User: The target is a transcriptional repressor from Pseudomonadota, possibly just one domain of it.

Target sequence: MIQCGHAHHDHQHEDFIAIVERACKAKGLRLTEIRKRVLQLVAAEDKPVKAYDLLSQLGDERGRSTAPPTVYRALEFLLEHGFVHKIESLNAFVSCPHPQQPHRTQFLICDACQLTVELDDPVLDRQLQEQARKQGFRSNRQLVEVHGLCAQCQS

Starting minibinder: SADDYERLRTVRLDGVEIEVLVNRAGERAYKFKNLEGYRVIAFDYEGELKIAVEDPSALSRLRERVADLLRRL

In silico complex, binder last:
């Protein structure tokens, strides 16, 4: 049985880190070593990385363990600047493939394997805004998390 | 370095083993190896208690228990 391996994501994630480094330089932000390390861990998975797993892994790294508050300060930096998103239903994090574009808060989540697909569908976004307007709502923030089963887990 | 933390002590309370960790800045973290079958990391962050549970679906059920145990340390 073939499992999804780390090798399938290394080159894509390395490209993403360079994009984030460039974005940080352009904005006068510092992608400190711990901020980069947290980003690397989140970006290395194609599924949400749980807060517990980040804290446990960074707390147990050989040679240097990182205190949980320091990890959380790095996470808050990454969240604030749109480099990662929080999946609220899972208390977990995913990297944002387009960190300088808002409106990527539409997710499909497999309940069996945690595969996460980020949708960037302006039609869906617009339809949600229209429905809110028809009800008299001013839409300030949208988050769509769709839980189900991916094709591989539907057996 | 200042971000490295060490085990300050291990406490057993109500049958729950809690590792108390501290870094050079005095920031504390608490590791629960088995709280109702779950591993838990808790820590003070900007005046608020942050709790990460191995299975996040258990967080709401375990939050009060974690807070109670830590208050008694």
């Amino acid at each position: 049985m073939i499992q999804c391996g780390h090798a399938h994501h290394d080159h894509q994630h390395e490209d993403f880190i360079a994009i984030v480094e460039r974005a940080c330089k352009a904005k006068g932000l510092r992608l400190t070593e711990i901020r980069k390390r947290v980003l690397q861990l989140v970006a290395a998975e194609d599924k949400p990385v749980k807060a517990y797993d980040l804290l446990s892994q960074l707390g147990d790294e050989r040679g240097r363990s990182t205190a949980p508050p320091t990890v959380y300060r790095a996470l808050e930096f990454l969240l604030e600047h749109g480099f990662v998103h929080k999946i609220e239903s899972l208390n977990a994090f995913v990297s944002c493939p387009h960190p300088q574009q808002p409106h990527r808060t539409q997710f499909l989540i497999c309940d069996a394997c945690q595969l996460t697909v980020e949708l960037d569908d302006p039609v869906l976004d617009r339809q949600l805004q229209e429905q809110a307007r028809k009800q008299g709502f001013r839409s300030n923030r949208q988050l769509v998390e769709v839980h189900g089963l991916c094709a591989q887990c539907q057996s | 370095s200042a971000d490295d933390y060490e085990r300050l002590r291990t406490v057993r309370l109500d049958g729950v083993e809690i590792e108390v960790l501290v870094n050079r800045a005095g920031e504390r973290a608490y590791k629960f190896k088995n709280l109702e079958g779950y591993r838990v990391i808790a820590f003070d962050y900007e005046g608020e208690l942050k709790i990460a549970v191995e299975d996040p679906s258990a967080l709401s059920r375990l939050r009060e228990r974690v807070a109670d145990l830590l208050r008694r340390l």

All structures and binding outcomes here are computed, not measured.

How does the binder fare with D4E, F43L and A52R?

Reply: It underperforms the starting design badly in silico, and no reliable complex emerges. Originally, D4 only grazes the target, while the strand residues F43 and A52 sit against target L55, P68, P69 and Y72, and A51 and Y52, respectively. Leucine may underfill the first site, or arginine may crowd the second.

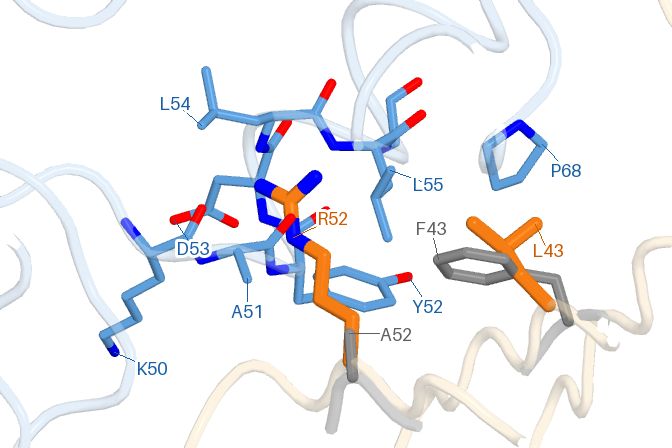
F43L and A52R are overlaid on the earlier pose near target A51, Y52, L55 and P68, with old side chains gray, new ones orange and target residues blue. Throughout, dashed lines are the polar contacts of just the one model drawn; the text goes by what most predictions agree on, which may be fewer bonds.

User: What about E27I with V53W?

Reply: This pair also underperforms by a wide margin, with no dependable binding mode. The binder's strand residue E27 rests on target P69 and forms a salt bridge with R73, which isoleucine cannot do. V53 hardly reaches target Y52, but a bulky tryptophan could disturb the binder's own sheet.

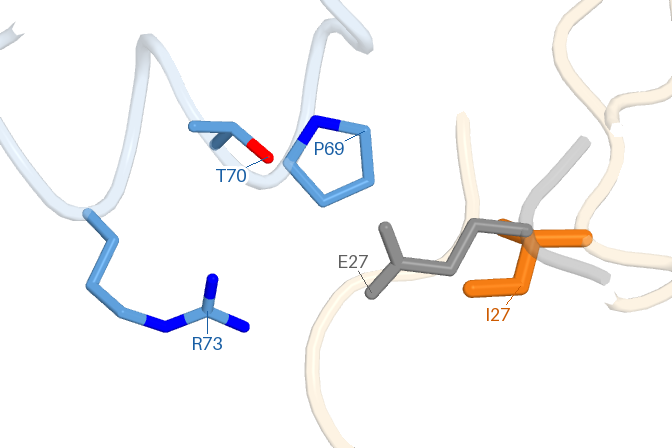
E27I is shown with target P69, T70 and R73.

User: And Y5F with I41N?

Reply: The design falls far below the incumbent, and its placement is uncertain. The binder's loop residue Y5, lying against target A67 and P68, loses only a hydroxyl. The strand residue I41 covers target Y52, L55 and S56, so polar asparagine on that largely nonpolar patch is the likelier problem.

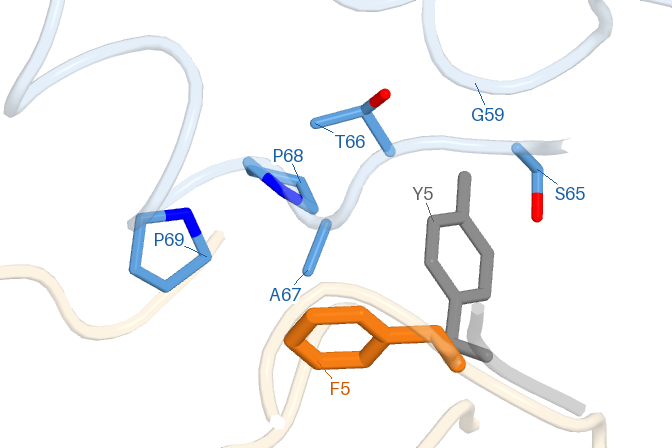
Y5F is overlaid on the earlier pose near target A67, P68 and P69.

User: What do E27K, R39L and A52E do?

Reply: They underperform heavily, leaving no trustworthy model of the complex. Lysine would face target R73 with a like charge, leucine shortens a loop side chain that leans on target Y52, and glutamate puts a charge against target A51 and Y52. Any of these could contribute.

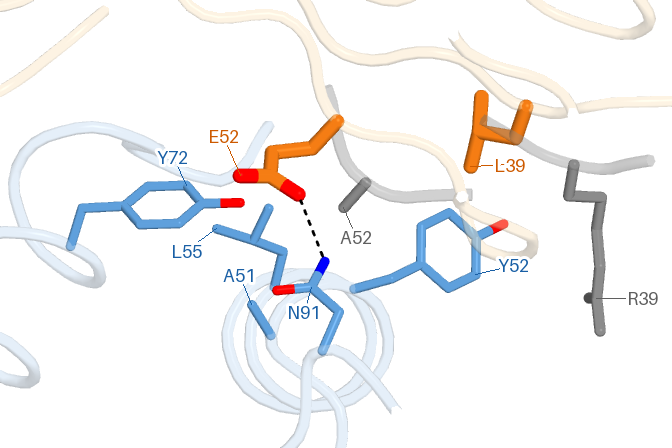
A52E and R39L are shown with target A51, Y52 and L55.

User: How about F43D and E46D?

Reply: The result is far worse in silico, again without a settled pose. Shortening the binder's loop residue E46 might ease repulsion from target E76, but aspartate at 43 puts a charge where a ring meets nonpolar surface, which is probably costly.

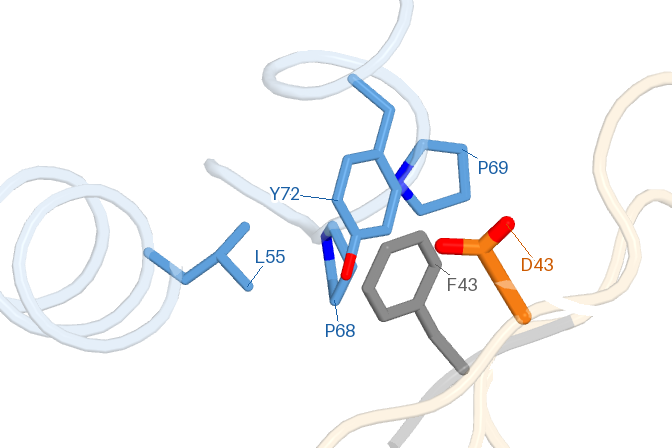
F43D is shown with target L55, P68, P69 and Y72.

User: What happens with D4N, A29R and F43A?

Reply: This design underperforms sharply and cannot be placed with confidence. Alanine would leave a hollow where the binder's F43 sits, and arginine may not fit where the small strand residue A29 meets target P68. D4N neutralizes a residue only loosely near target R64.

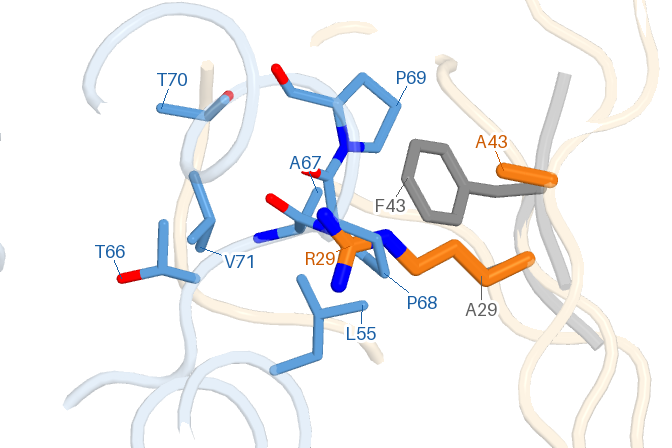
F43A and A29R are overlaid on the earlier pose near target L55, P68 and P69.

User: And Y5F paired with I51Y?

Reply: It underperforms, though less severely. The binder's F5 keeps target A67 and P68 and adds P69, while strand position 51 only brushes target N91 with either side chain. The salt bridge from binder K31 to target D60 disappears, but the contacts offer no clear explanation.

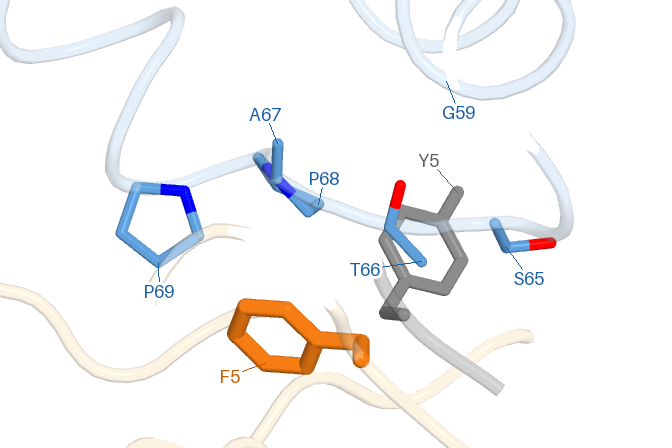
Y5F is shown with target A67, P68 and P69.

User: What about D4E with Y45Q?

Reply: Performance drops steeply in silico, and no convincing complex forms. The binder's strand residue Y45 lies across target P69, Y72, R73 and E76, hydrogen-bonding to E76. Glutamine can hydrogen-bond but lacks that broad ring, a plausible cause, although D4E is not ruled out.

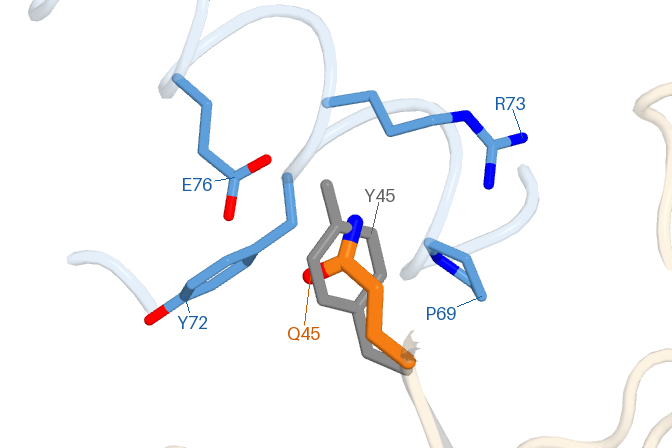
Y45Q is shown with target P69, Y72, R73 and E76.

User: How do E27A and A52T fare?

Reply: They underperform the incumbent, and the binding mode is unresolved. Alanine gives up the salt bridge to target R73, while threonine adds a polar branch against target A51 and Y52, where there may be little room.

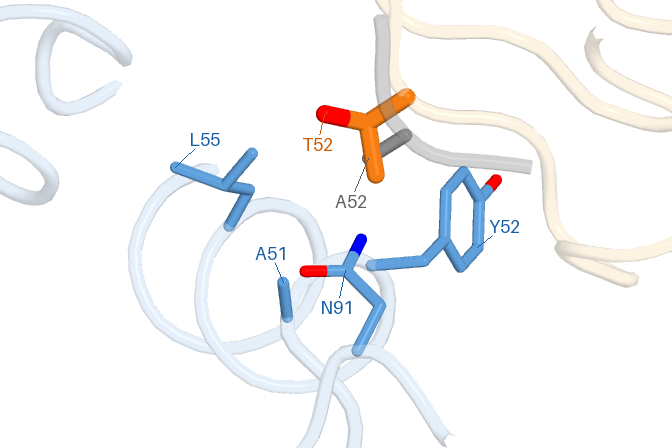
A52T is shown with target A51, Y52 and L55.

User: What about D3S and E54N?

Reply: This design outperforms the start in silico and becomes the incumbent. Both positions lie in binder loops. S3 loses aspartate's hydrogen bonds to target A67 and T70, while N54 stays against target Y52. Elsewhere, binder R39 gains a hydrogen bond to Y52 and binder I41 reaches target P68. The sheet may seat better, but neither replacement can be credited alone.

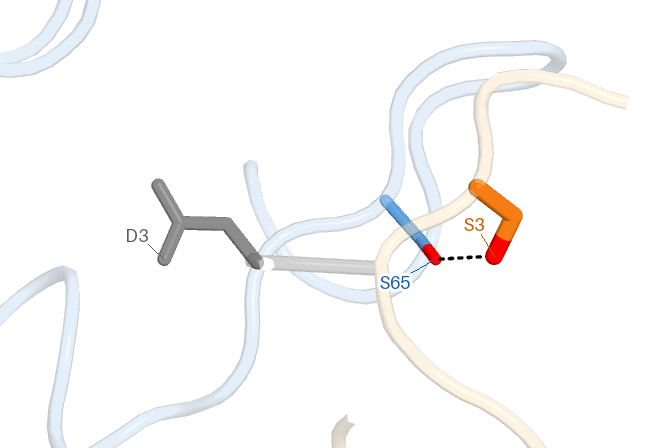
D3S is shown near target S65, with the old binder overlaid on the new pose.

User: On that background, what do Y5Q and R24E do?

Reply: They outperform the incumbent, and both are carried forward. The binder's Y5 rests on target S65, A67 and P68. Q5 lets go of P68 but follows the target's S65–A67 loop, hydrogen-bonding to S65 and the backbone of T66, with a backbone-to-backbone bond to S65 as well. An amide plausibly suits this exposed loop better than a ring. Binder loop position 24 makes no lasting contact either way, and binder K50 leaves target Y72.

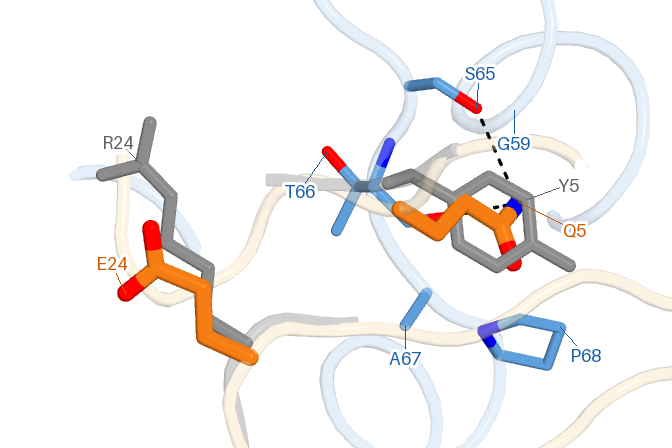
Y5Q and R24E are shown with target S65, T66, A67 and P68.

User: And S3D, L59E and S60R?

Reply: Together they outperform in silico, giving a new incumbent. On the binder's helix, E59 touches and hydrogen-bonds to target N91, where leucine had no steady contact, which may explain the gain. R60 stays clear of the target. Restored D3 keeps the backbone bond to target A67 and the T70 contact that serine makes in the previous incumbent. Binder K31 loses its bridge to target D60.

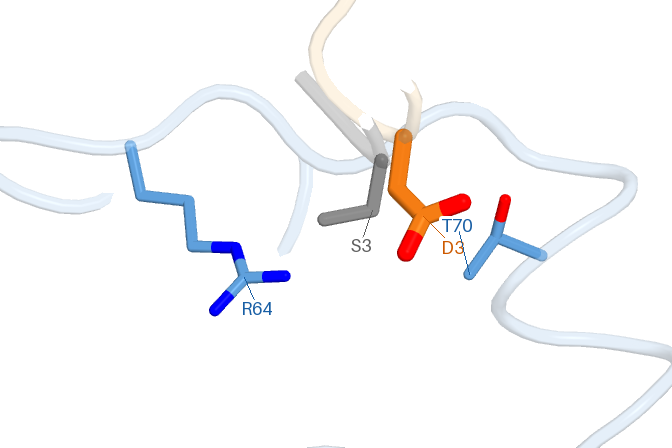
S3D is shown with target R64 and T70.

User: What about F43M with E46D?

Reply: The design is level with the incumbent, which stays. The binder's M43 keeps target P68, P69 and Y72 but loses L55, and D46 withdraws from the like-charged target E76. Binder K31 regains target D60, and I41 reaches target P68. Flexible, nonpolar methionine seems tolerable, though gains and losses may be cancelling.

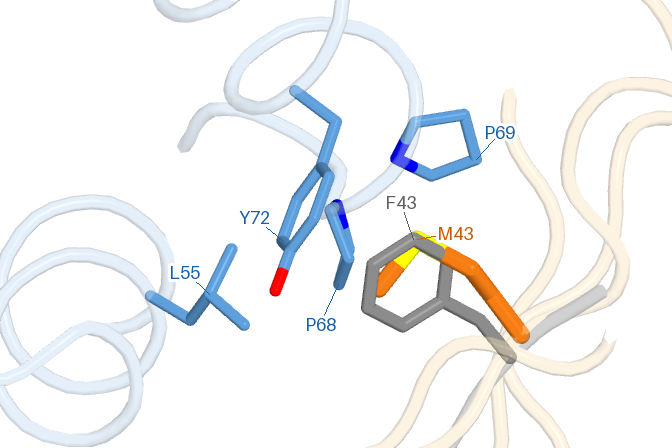
F43M is shown with target L55, P68, P69 and Y72.

User: How do I41L and F43W compare?

Reply: They underperform by a large margin. The binder's W43 touches the same residues as phenylalanine, but L41 loses target S56. Binder Y45 also slips off target P69, and N54 loses a backbone hydrogen bond to target K50. The larger ring or the altered branching may shift the sheet.

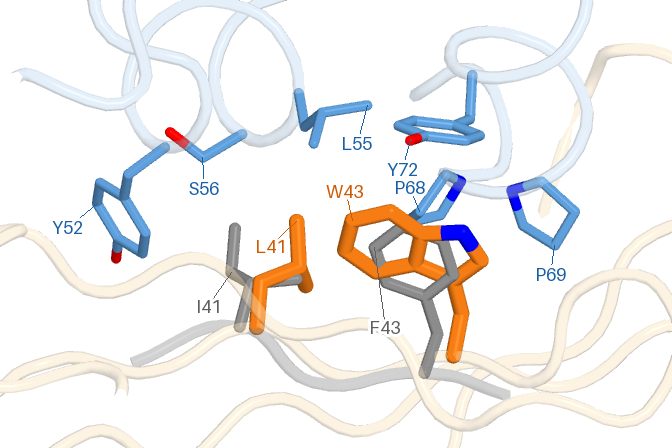
F43W and I41L are shown with target Y52, L55, S56, P68, P69 and Y72.

User: And Q5Y with E59L?

Reply: These reversions fall well short of the incumbent in silico. The binder's Y5 keeps the backbone bond to target S65 but loses glutamine's side-chain bonding, and L59 scarcely meets target N91. Binder N54 loses its bond to target K50. Regained links from binder D3 to target T70 and binder K31 to target D60 apparently cannot compensate.

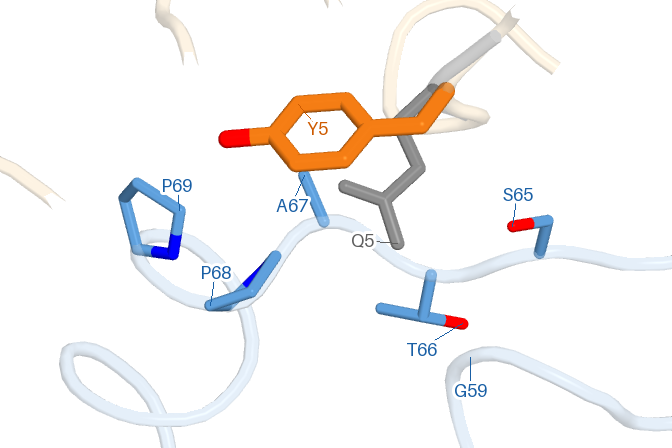
Q5Y is shown with target S65, T66, A67 and P68.

User: What about Q5F, N54E and E59L?

Reply: This design underperforms markedly. The binder's F5 lies on target A67, P68 and P69, holding S65 only through the backbone, and L59 again forfeits the bond to target N91. E54 keeps asparagine's contacts. Binder Y45 loses its bond to target E76, and N23 leaves target A67. The drop fits a preference for polar residues at 5 and 59, without separating their effects.

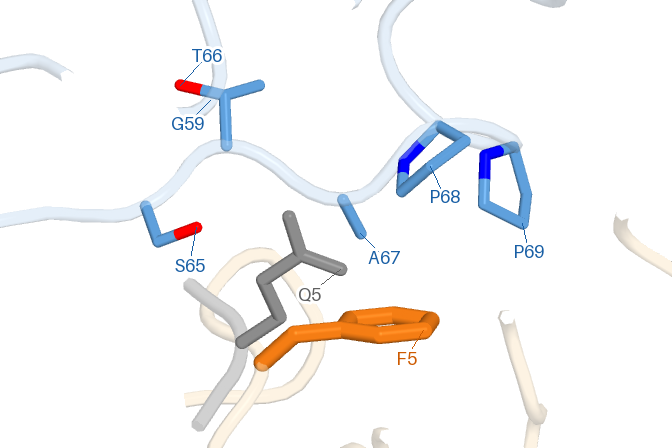
Q5F is shown with target S65, A67, P68 and P69.

User: Which design is best overall?

Reply: The one carrying Y5Q, R24E, E54N, L59E and S60R, with D3 restored. It far outperforms the start in silico, and its interface is confidently predicted.

Final sequence: SADDQERLRTVRLDGVEIEVLVNEAGERAYKFKNLEGYRVIAFDYEGELKIAVNDPSAERRLRERVADLLRRL

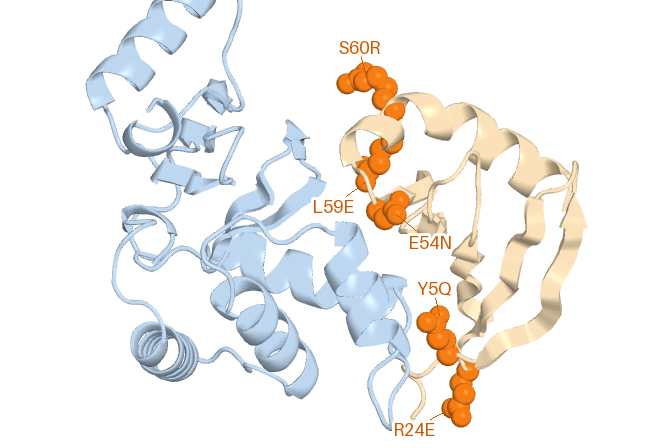
The final complex shows the target in pale blue and the binder in pale orange, with side chains that differ from the start as orange spheres.

User: What does this target want from a binder?

Reply: The predictions favor a nonpolar sheet face over target Y52, L55, P68, P69 and Y72. On the binder, that means isoleucine at 41, phenylalanine or perhaps methionine at 43, tyrosine at 45 reaching target E76, and small alanines at 29 and 52.

Around that core they favor polar partners: binder Q5 along the target's S65–A67 loop, E27 against target R73, and E59 against target N91. In the best model, binder D3 also bonds to the backbone of target A67, D4 pairs with target R64, and N54 bonds to target K50.

They disfavor small, charged or oversized residues at binder position 43, larger residues at 29 or 52, polarity at 41, losing the acid at 27 or the ring at 45, and trading Q5 and E59 for hydrophobic residues. Because the replacements come in groups, each single-position preference remains an inference.